The target was the DM10 domain of human nucleoside diphosphate kinase homolog 7. The site, approached here by a nanobody, spanned several strands, neighbouring loops and part of a helix.

Target sequence: HSERFVFIAEWYDPNASLLRRYELLFYPGDGSVEMHDVKNHRTFLKRTKYDNLHLEDLFIGNKVNVFSRQLVLIDYGDQYTARQLGSRK

Starting nanobody: EVQLVESGGGVVQPGGSLRLSCAASGFIVRYSNLYWYRQAAGIERELIASIDFEGEIKYVDSVKGRFTISRDNSENTMYLQMNSLRAEDTGLYYCAKKYGGLNLFWENLDDDNLVWGQGTLVTVSS

Co-folded model of the target and the binder:
Amino acid sequence: HSERFVFIAEWYDPNASLLRRYELLFYPGDGSVEMHDVKNHRTFLKRTKYDNLHLEDLFIGNKVNVFSRQLVLIDYGDQYTARQLGSRK
Amino acid sequence: EVQLVESGGGVVQPGGSLRLSCAASGFIVRYSNLYWYRQAAGIERELIASIDFEGEIKYVDSVKGRFTISRDNSENTMYLQMNSLRAEDTGLYYCAKKYGGLNLFWENLDDDNLVWGQGTLVTVSS
Repeated sequence: HSERFVFIAEWYDPNASLLRRYELLFYPGDGSVEMHDVKNHRTFLKRTKYDNLHLEDLFIGNKVNVFSRQLVLIDYGDQYTARQLGSRK
Repeated sequence: EVQLVESGGGVVQPGGSLRLSCAASGFIVRYSNLYWYRQAAGIERELIASIDFEGEIKYVDSVKGRFTISRDNSENTMYLQMNSLRAEDTGLYYCAKKYGGLNLFWENLDDDNLVWGQGTLVTVSS
């Protein structure tokens, strides 16, 4: 129930012409997601079920949609995730 | 797999200069929080410089003005330019990557989210 995977995700904000970075958390036990704003150290998206993101979508370099934002997964967010998912392609 | 390989260490006289390299594989230097540590004999490994994914650079006071951290994103490599070297700079120099979004400059060396290179030896002696 408590297993989660963490990625660093990047979103190009077209209104600000800036790249924004989030920690994207995925909980495979119930298919929920959570996002934290890296720069401001705060929750951006509280944990919620999200049917359009699956474990097979989570690899470095992939583009994923979380609601209205297309995110690029640019790095693992912790060593646990890197060890568990690092050999996946 | 994630790897960090340091190079450029050697023997140099006081006042001399060395340039250390940290070649990264398995991750992208541009997107990473990266660090230089050093360890003298009989002392705990100490953080000396960092560069975060936004390019913010920090140094400990003992190396400010003498050492310069940089990165070359096209070579996927971080560097440490060391000038005005002193005998107390002698030690084994490590680069490290930290997973996560925060630059935690004064963090515990036992942090599970740090990945280390093998080190390169710098000896400053007359």

Residues are numbered sequentially along each chain, not by an antibody scheme. All structures and binding effects were computed, and none was measured experimentally.

At the start, the binder's CDR3 lay along the target stretch from D75 to A82. Binder K97 formed a salt bridge with target D75, Y99 rested against the helix and the residues before it, and G100, D112 and N113 supplied hydrogen bonds. From CDR1 and CDR2, binder Y31 and F53 both reached target R21.

## Design 1: L102→R + L114→V

In the binder's CDR3, L102 lay against target H41, while L114 only grazed target Q79. Mutating both was predicted to leave binding about the same, and the starting design was kept.

R102 formed a salt bridge with target E23 but also came near the positive charge of target R4. Binder L104 took over the H41 contact, binder R30 approached the similarly charged target R21, and binder N113 lost its packing with target D78. The new attraction may have been offset by these repulsions.

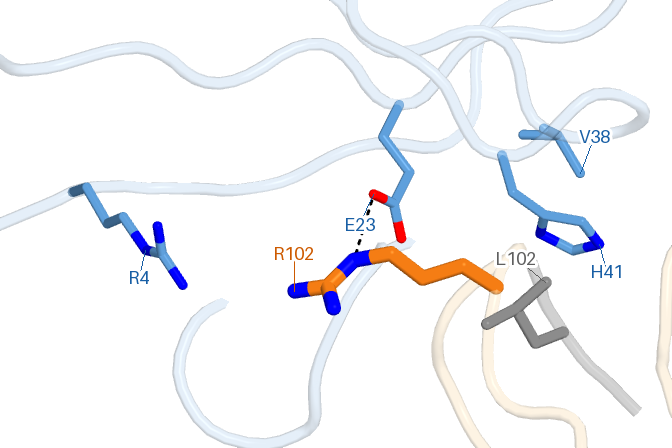
L102→R near target R4, E23, V38 and H41, with the old side chain in gray, the new one in orange and target residues in blue. These views use one predicted model apiece and draw its polar contacts as dashes; the description keeps to bonds found in a majority of the models.

## Design 2: S32→E + Y99→H + G100→T

Binder S32, in CDR1, brushed target D75. In CDR3, Y99 contacted target Y76, D78, Q79 and A82, and G100 shared a backbone hydrogen bond with target G77. The mutations were predicted to destabilize the complex severely and were dropped.

No reliable pose emerged, so new contacts could not be assigned. An acid beside D75, a smaller and more polar ring at 99, or a branched residue replacing flexible glycine could each have contributed.

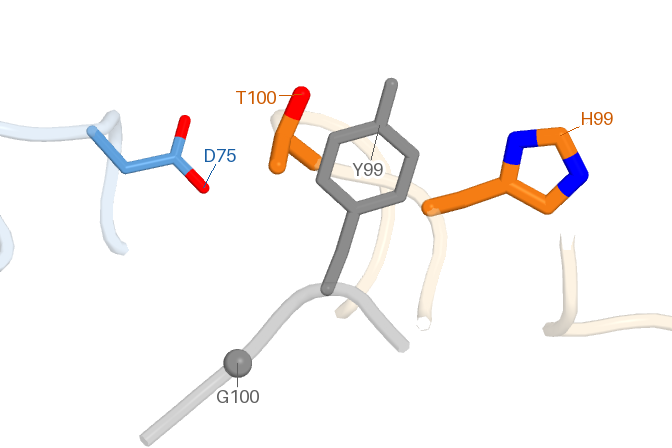
Y99→H + G100→T near target D75, with the old binder laid onto the new pose.

## Design 3: F53→Y + Y99→F

Binder F53 sat against target R21 and V38, and binder Y99 against target Y76, D78, Q79 and A82. Adding a hydroxyl to one ring and removing it from the other was predicted to boost binding, making this the best design so far.

Y53 retained R21 but not V38, while F99 kept the same partners as tyrosine. The patch around 99 therefore seemed not to need the hydroxyl, which can be costly to bury. The contacts did not reveal which mutation produced the gain.

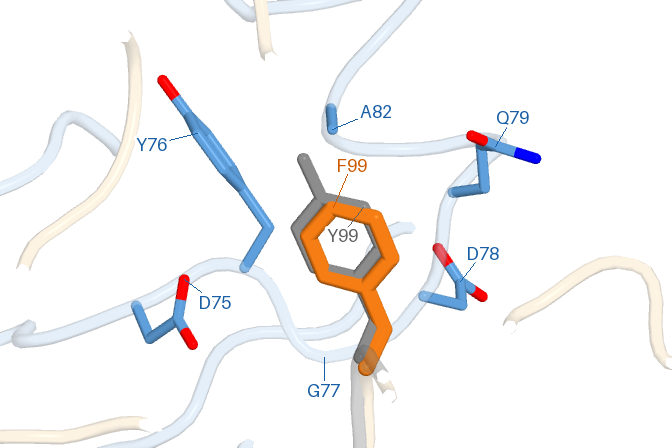
Y99→F beside target Y76, D78, Q79 and A82.

## Design 4: G101→L + L102→R + E107→S

Within the binder's CDR3, G101 made a backbone hydrogen bond to target E23, L102 touched target H41, and E107 had no lasting partner. Together the mutations were predicted to stabilize the complex, and all three were carried forward.

L101 nestled against target I8, R21 and V38, and R102 also met V38. Binder V2 gained contact with target Y76, while a backbone hydrogen bond from binder Y31 to target R21 disappeared. Leucine plausibly covered nonpolar surface that glycine had left open, although its effect was not isolated.

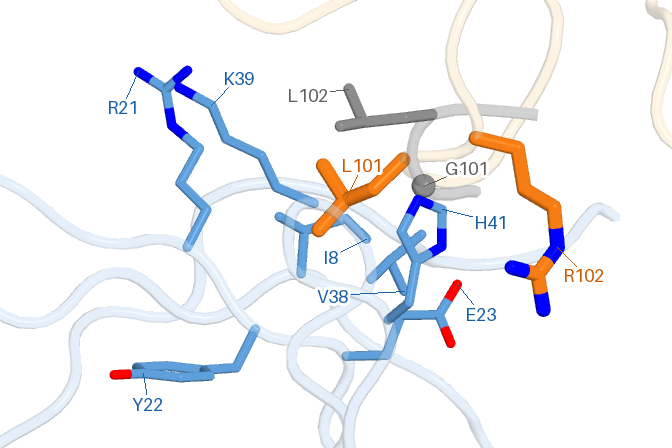
G101→L + L102→R among target I8, R21, E23, V38 and H41.

## Design 5: I57→L + R102→K + L114→V

Binder I57, in CDR2, made no consistent target contact; R102 leaned on target V38, and L114 skimmed target Q79. Predicted binding hardly moved, so design 4 remained the best design so far.

K102 only just reached V38, V114 still skimmed Q79, and L57 gained no partner. Binder L101 lost its contact with target R21. These swaps preserved charge and hydrophobic character, which probably made them easy to accommodate.

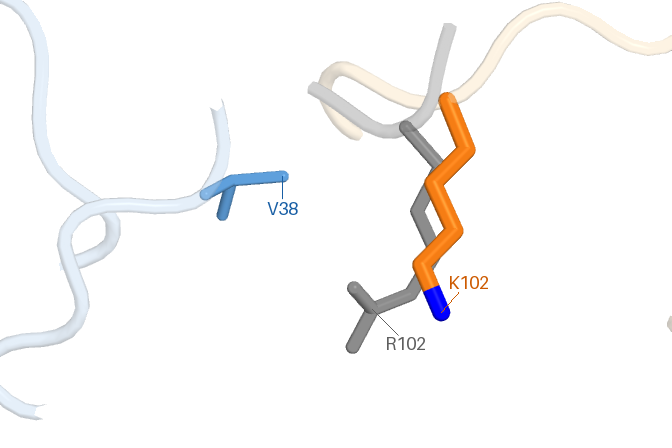
R102→K next to target V38.

## Design 6: Y53→W + D112→V

Binder Y53 rested on target R21, and the backbone of D112, in CDR3, hydrogen-bonded to target Q79. This pair was predicted to diminish binding and was not kept.

Both interactions survived. Binder E54 and L101 gained packing with target K39 and E23, respectively, and binder V2 left target Y76. These contacts did not explain the decline; the bulkier ring or the loss of aspartate's charge may have been responsible.

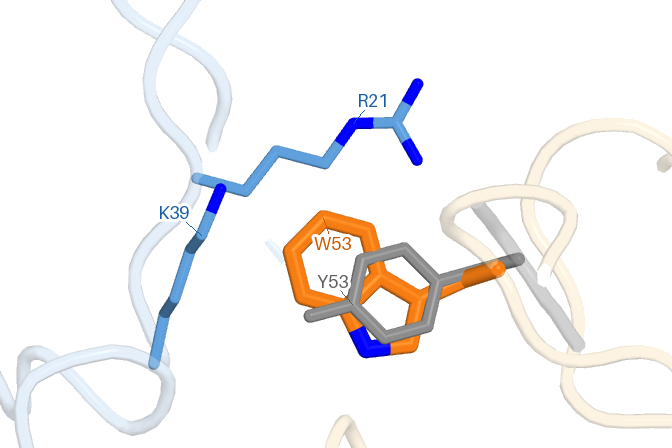
Y53→W beside target R21 and K39.

## Design 7: F99→M + G100→F + L114→T

The binder's F99 ring lay across target Y76, D78, Q79 and A82, G100 bonded to the backbone of target G77, and L114 lightly touched Q79. The combination was predicted to diminish binding sharply and was discarded.

The binder could not be placed with confidence. As in design 2, positions 99 and 100 had changed together. A large side chain at 100 might have obstructed the close backbone approach, and flexible methionine might have been a poor substitute for a flat ring.

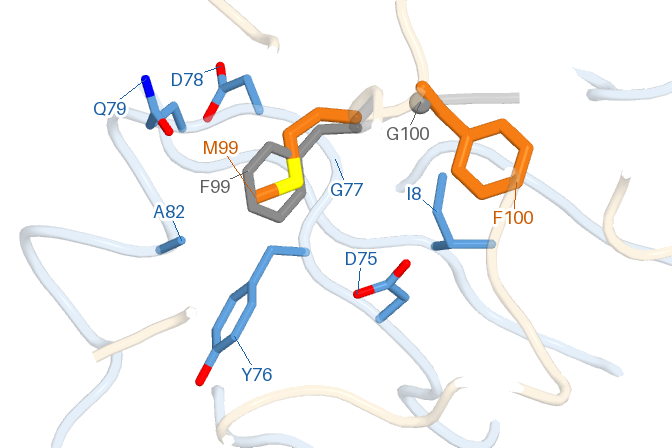
F99→M + G100→F with target I8, Y76, G77, D78, Q79 and A82.

## Design 8: F99→A + V115→T

Binder F99 covered the patch from target Y76 to A82, and V115, also in CDR3, pressed against target Q79. Replacing them was predicted to destabilize the complex greatly, leaving design 4 in place.

Again there was no trustworthy pose. Since G100 was intact, a loss this large did not require changing the glycine. Removal of the ring was the likeliest cause, though a more polar residue at 115 could have shared the blame.

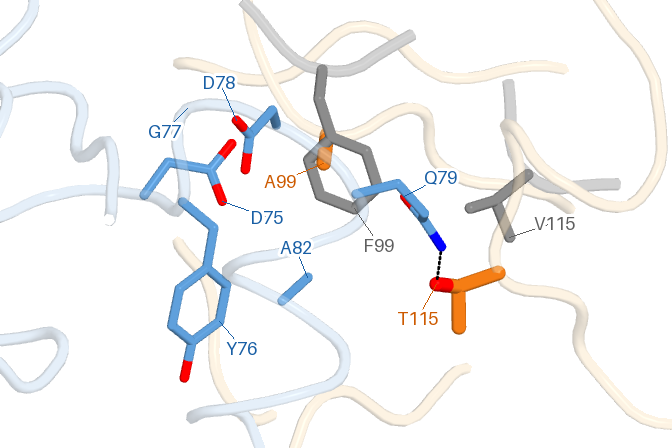
F99→A + V115→T near target Y76, D78, Q79 and A82.

## Design 9: I28→P + N108→K

In the binder, I28 of CDR1 grazed target I74, and N108 of CDR3 had no regular partner. The predicted stability of the complex was essentially unchanged, and neither mutation was retained.

P28 settled against target I60, K108 found no steady contact, and binder L101 slipped off target R21. Position 28 appeared to tolerate even a rigid proline, but its new contact brought no net benefit.

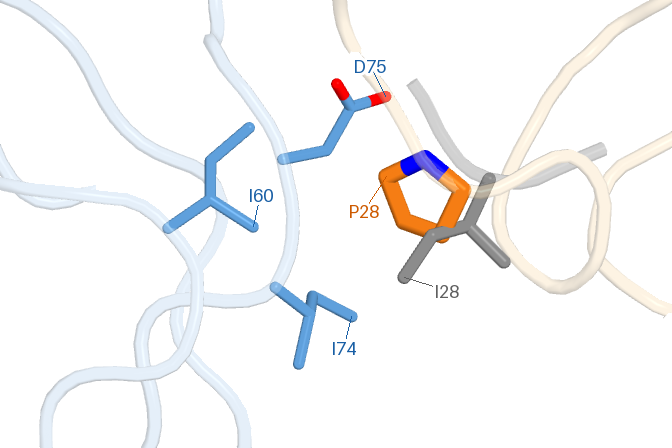
I28→P near target I60, I74 and D75.

## Design 10: R102→K + L109→I

Binder R102 contacted target V38, whereas L109, further along CDR3, did not persistently touch the target. These mutations were predicted neither to boost nor to diminish binding, and the best design so far stood.

K102 held the V38 contact, I109 made none, and binder V2 lost target Y76. In agreement with design 5, lysine seemed an adequate replacement for arginine, perhaps because both have a long carbon chain and a positive tip.

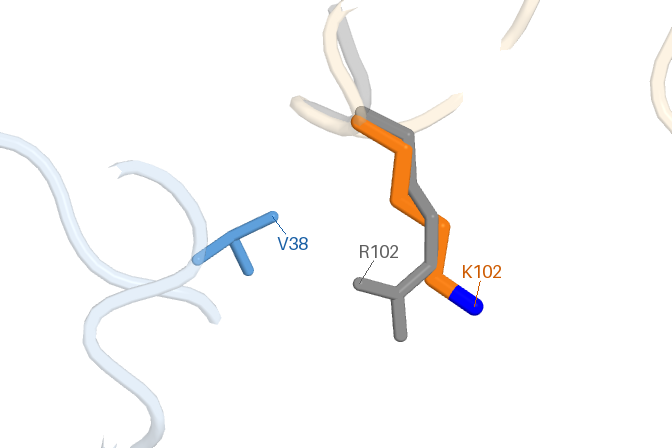
R102→K alongside target V38.

## Design 11: Y53→F + N108→K + L114→V

Binder Y53 lay on target R21, N108 lacked a stable contact, and L114 sat at the fringe of target Q79. Little change in binding was predicted, so design 4 was kept.

F53 still met R21, and positions 108 and 114 behaved as before. Binder F99 added contact with target G77, while binder E54 lost a salt bridge to target K39. The hydroxyl at 53 looked dispensable, hinting that Y99→F had mattered more in design 3, though the accompanying mutations left this uncertain.

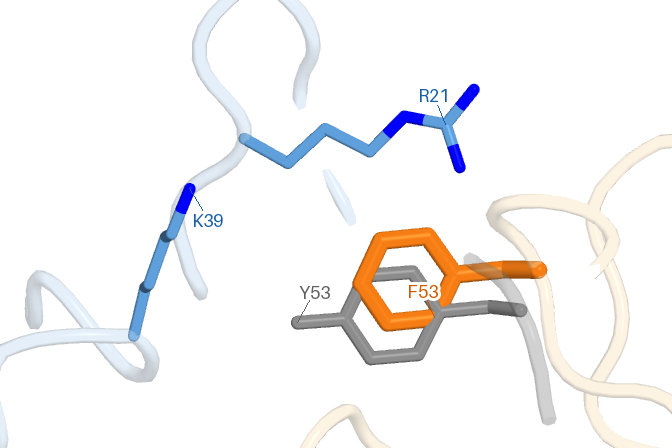
Y53→F beside target R21 and K39.

## Design 12: E56→D + L114→V

Binder E56, in CDR2, had no enduring target contact, and L114 just reached target Q79. The complex was predicted to be about as stable as before, and the pair was set aside.

D56 and V114 repeated that pattern, while binder V2 lost target Y76. Shortening these peripheral side chains probably removed little that the interface used.

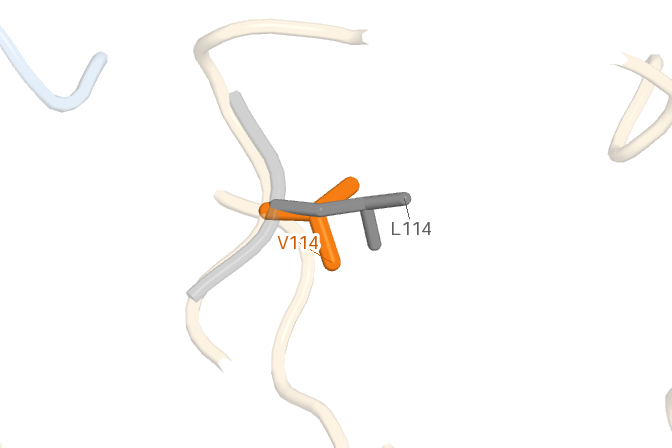
L114→V, with no target residue close enough to be drawn.

## Design 13: Y53→W + K97→Y + L114→K

Binder Y53 touched target R21, K97 formed the salt bridge with target D75, and L114 brushed target Q79. The three mutations were predicted to destabilize the complex strongly and were not carried forward.

No dependable pose was available to inspect. Tyrosine could not supply the positive charge that paired with D75, making K97→Y a reasonable suspect. However, W53 had also appeared in the unfavorable design 6, and lysine at 114 was never tested separately.

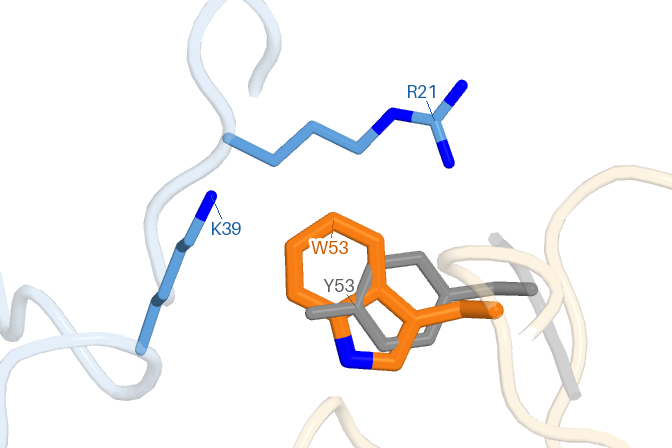
Y53→W with target R21 and K39.

## Design 14: W106→A + L114→V

In the binder's CDR3, W106 had no sustained target contact and L114 made only marginal contact with target Q79. The pair was predicted to boost binding slightly and became the best design so far.

A106 gained no partner and V114 remained marginal, so the contacts offered no explanation. Because L114→V had appeared in several neutral designs, removing the bulky tryptophan was the more likely contributor, possibly through an effect on loop shape.

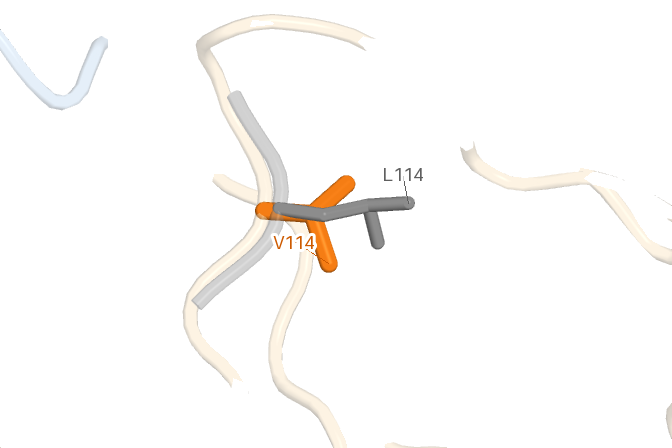
L114→V, with no target residue near enough to appear.

## Design 15: I28→L + E54→W

Binder I28 lightly touched target I60 and I74, while E54, in CDR2, formed a salt bridge with target K39. Changing both was predicted to diminish binding greatly, and design 14 was retained.

L28 lay against I60, but W54 only grazed target R21 and K39. Elsewhere, binder E1 and Y53 gained backbone hydrogen bonds to target G86 and R21, respectively, and binder R102 paired with target E23. Binder G100 lost its bond to target G77, and L101 lost R21.

Design 11 had lost the K39 salt bridge with little predicted effect, and position 28 had tolerated proline. The damage may therefore have come from tryptophan shifting the binder and disturbing the backbone pairing at G100.

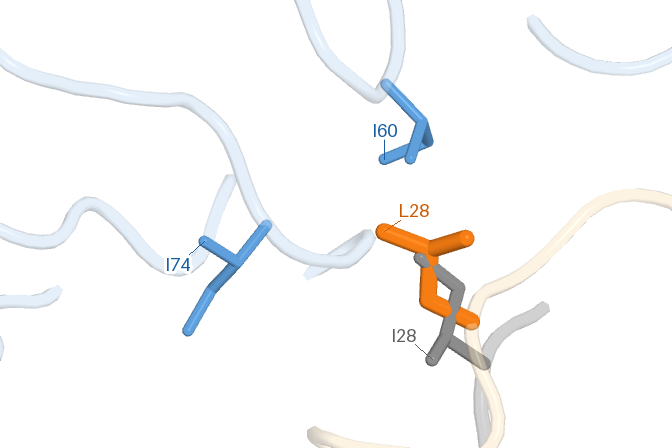
I28→L near target I60 and I74.

## Overall result

Design 14 was the best overall, carrying F53→Y + Y99→F + G101→L + L102→R + W106→A + E107→S + L114→V. Together these were predicted to boost binding greatly over the start, with moderate confidence in the modelled interface.

Final nanobody: EVQLVESGGGVVQPGGSLRLSCAASGFIVRYSNLYWYRQAAGIERELIASIDYEGEIKYVDSVKGRFTISRDNSENTMYLQMNSLRAEDTGLYYCAKKFGLRNLFASNLDDDNVVWGQGTLVTVSS

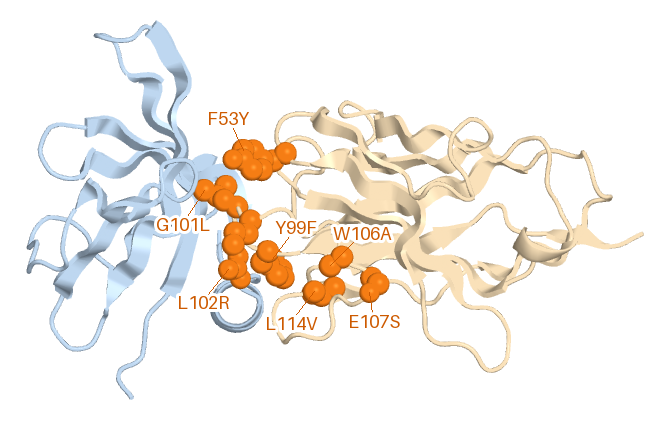
The whole final complex, with the target in pale blue, the binder in pale orange and side chains that differ from the start as orange spheres.

The predictions favored a binder whose CDR3 followed the target from D75 to A82: a positive lysine at 97 opposite D75, a phenyl ring at 99 against Y76, D78, Q79 and A82, and glycine at 100 paired with the G77 backbone. Binder D112 and N113 added hydrogen bonds to target Q79. The favored designs also placed hydrophobic leucine at 101, finally against target I8, R21, Y22 and V38, and tyrosine or phenylalanine at 53 against target R21.

Binder position 102 accepted arginine or lysine, and conservative changes at 56, 57, 109 and 114 appeared to matter little. The predictions argued against replacing K97, exchanging the ring at 99 for histidine, methionine or alanine, adding a side chain at 100, or putting tryptophan at 53 or 54, although each of these was tested only alongside other mutations.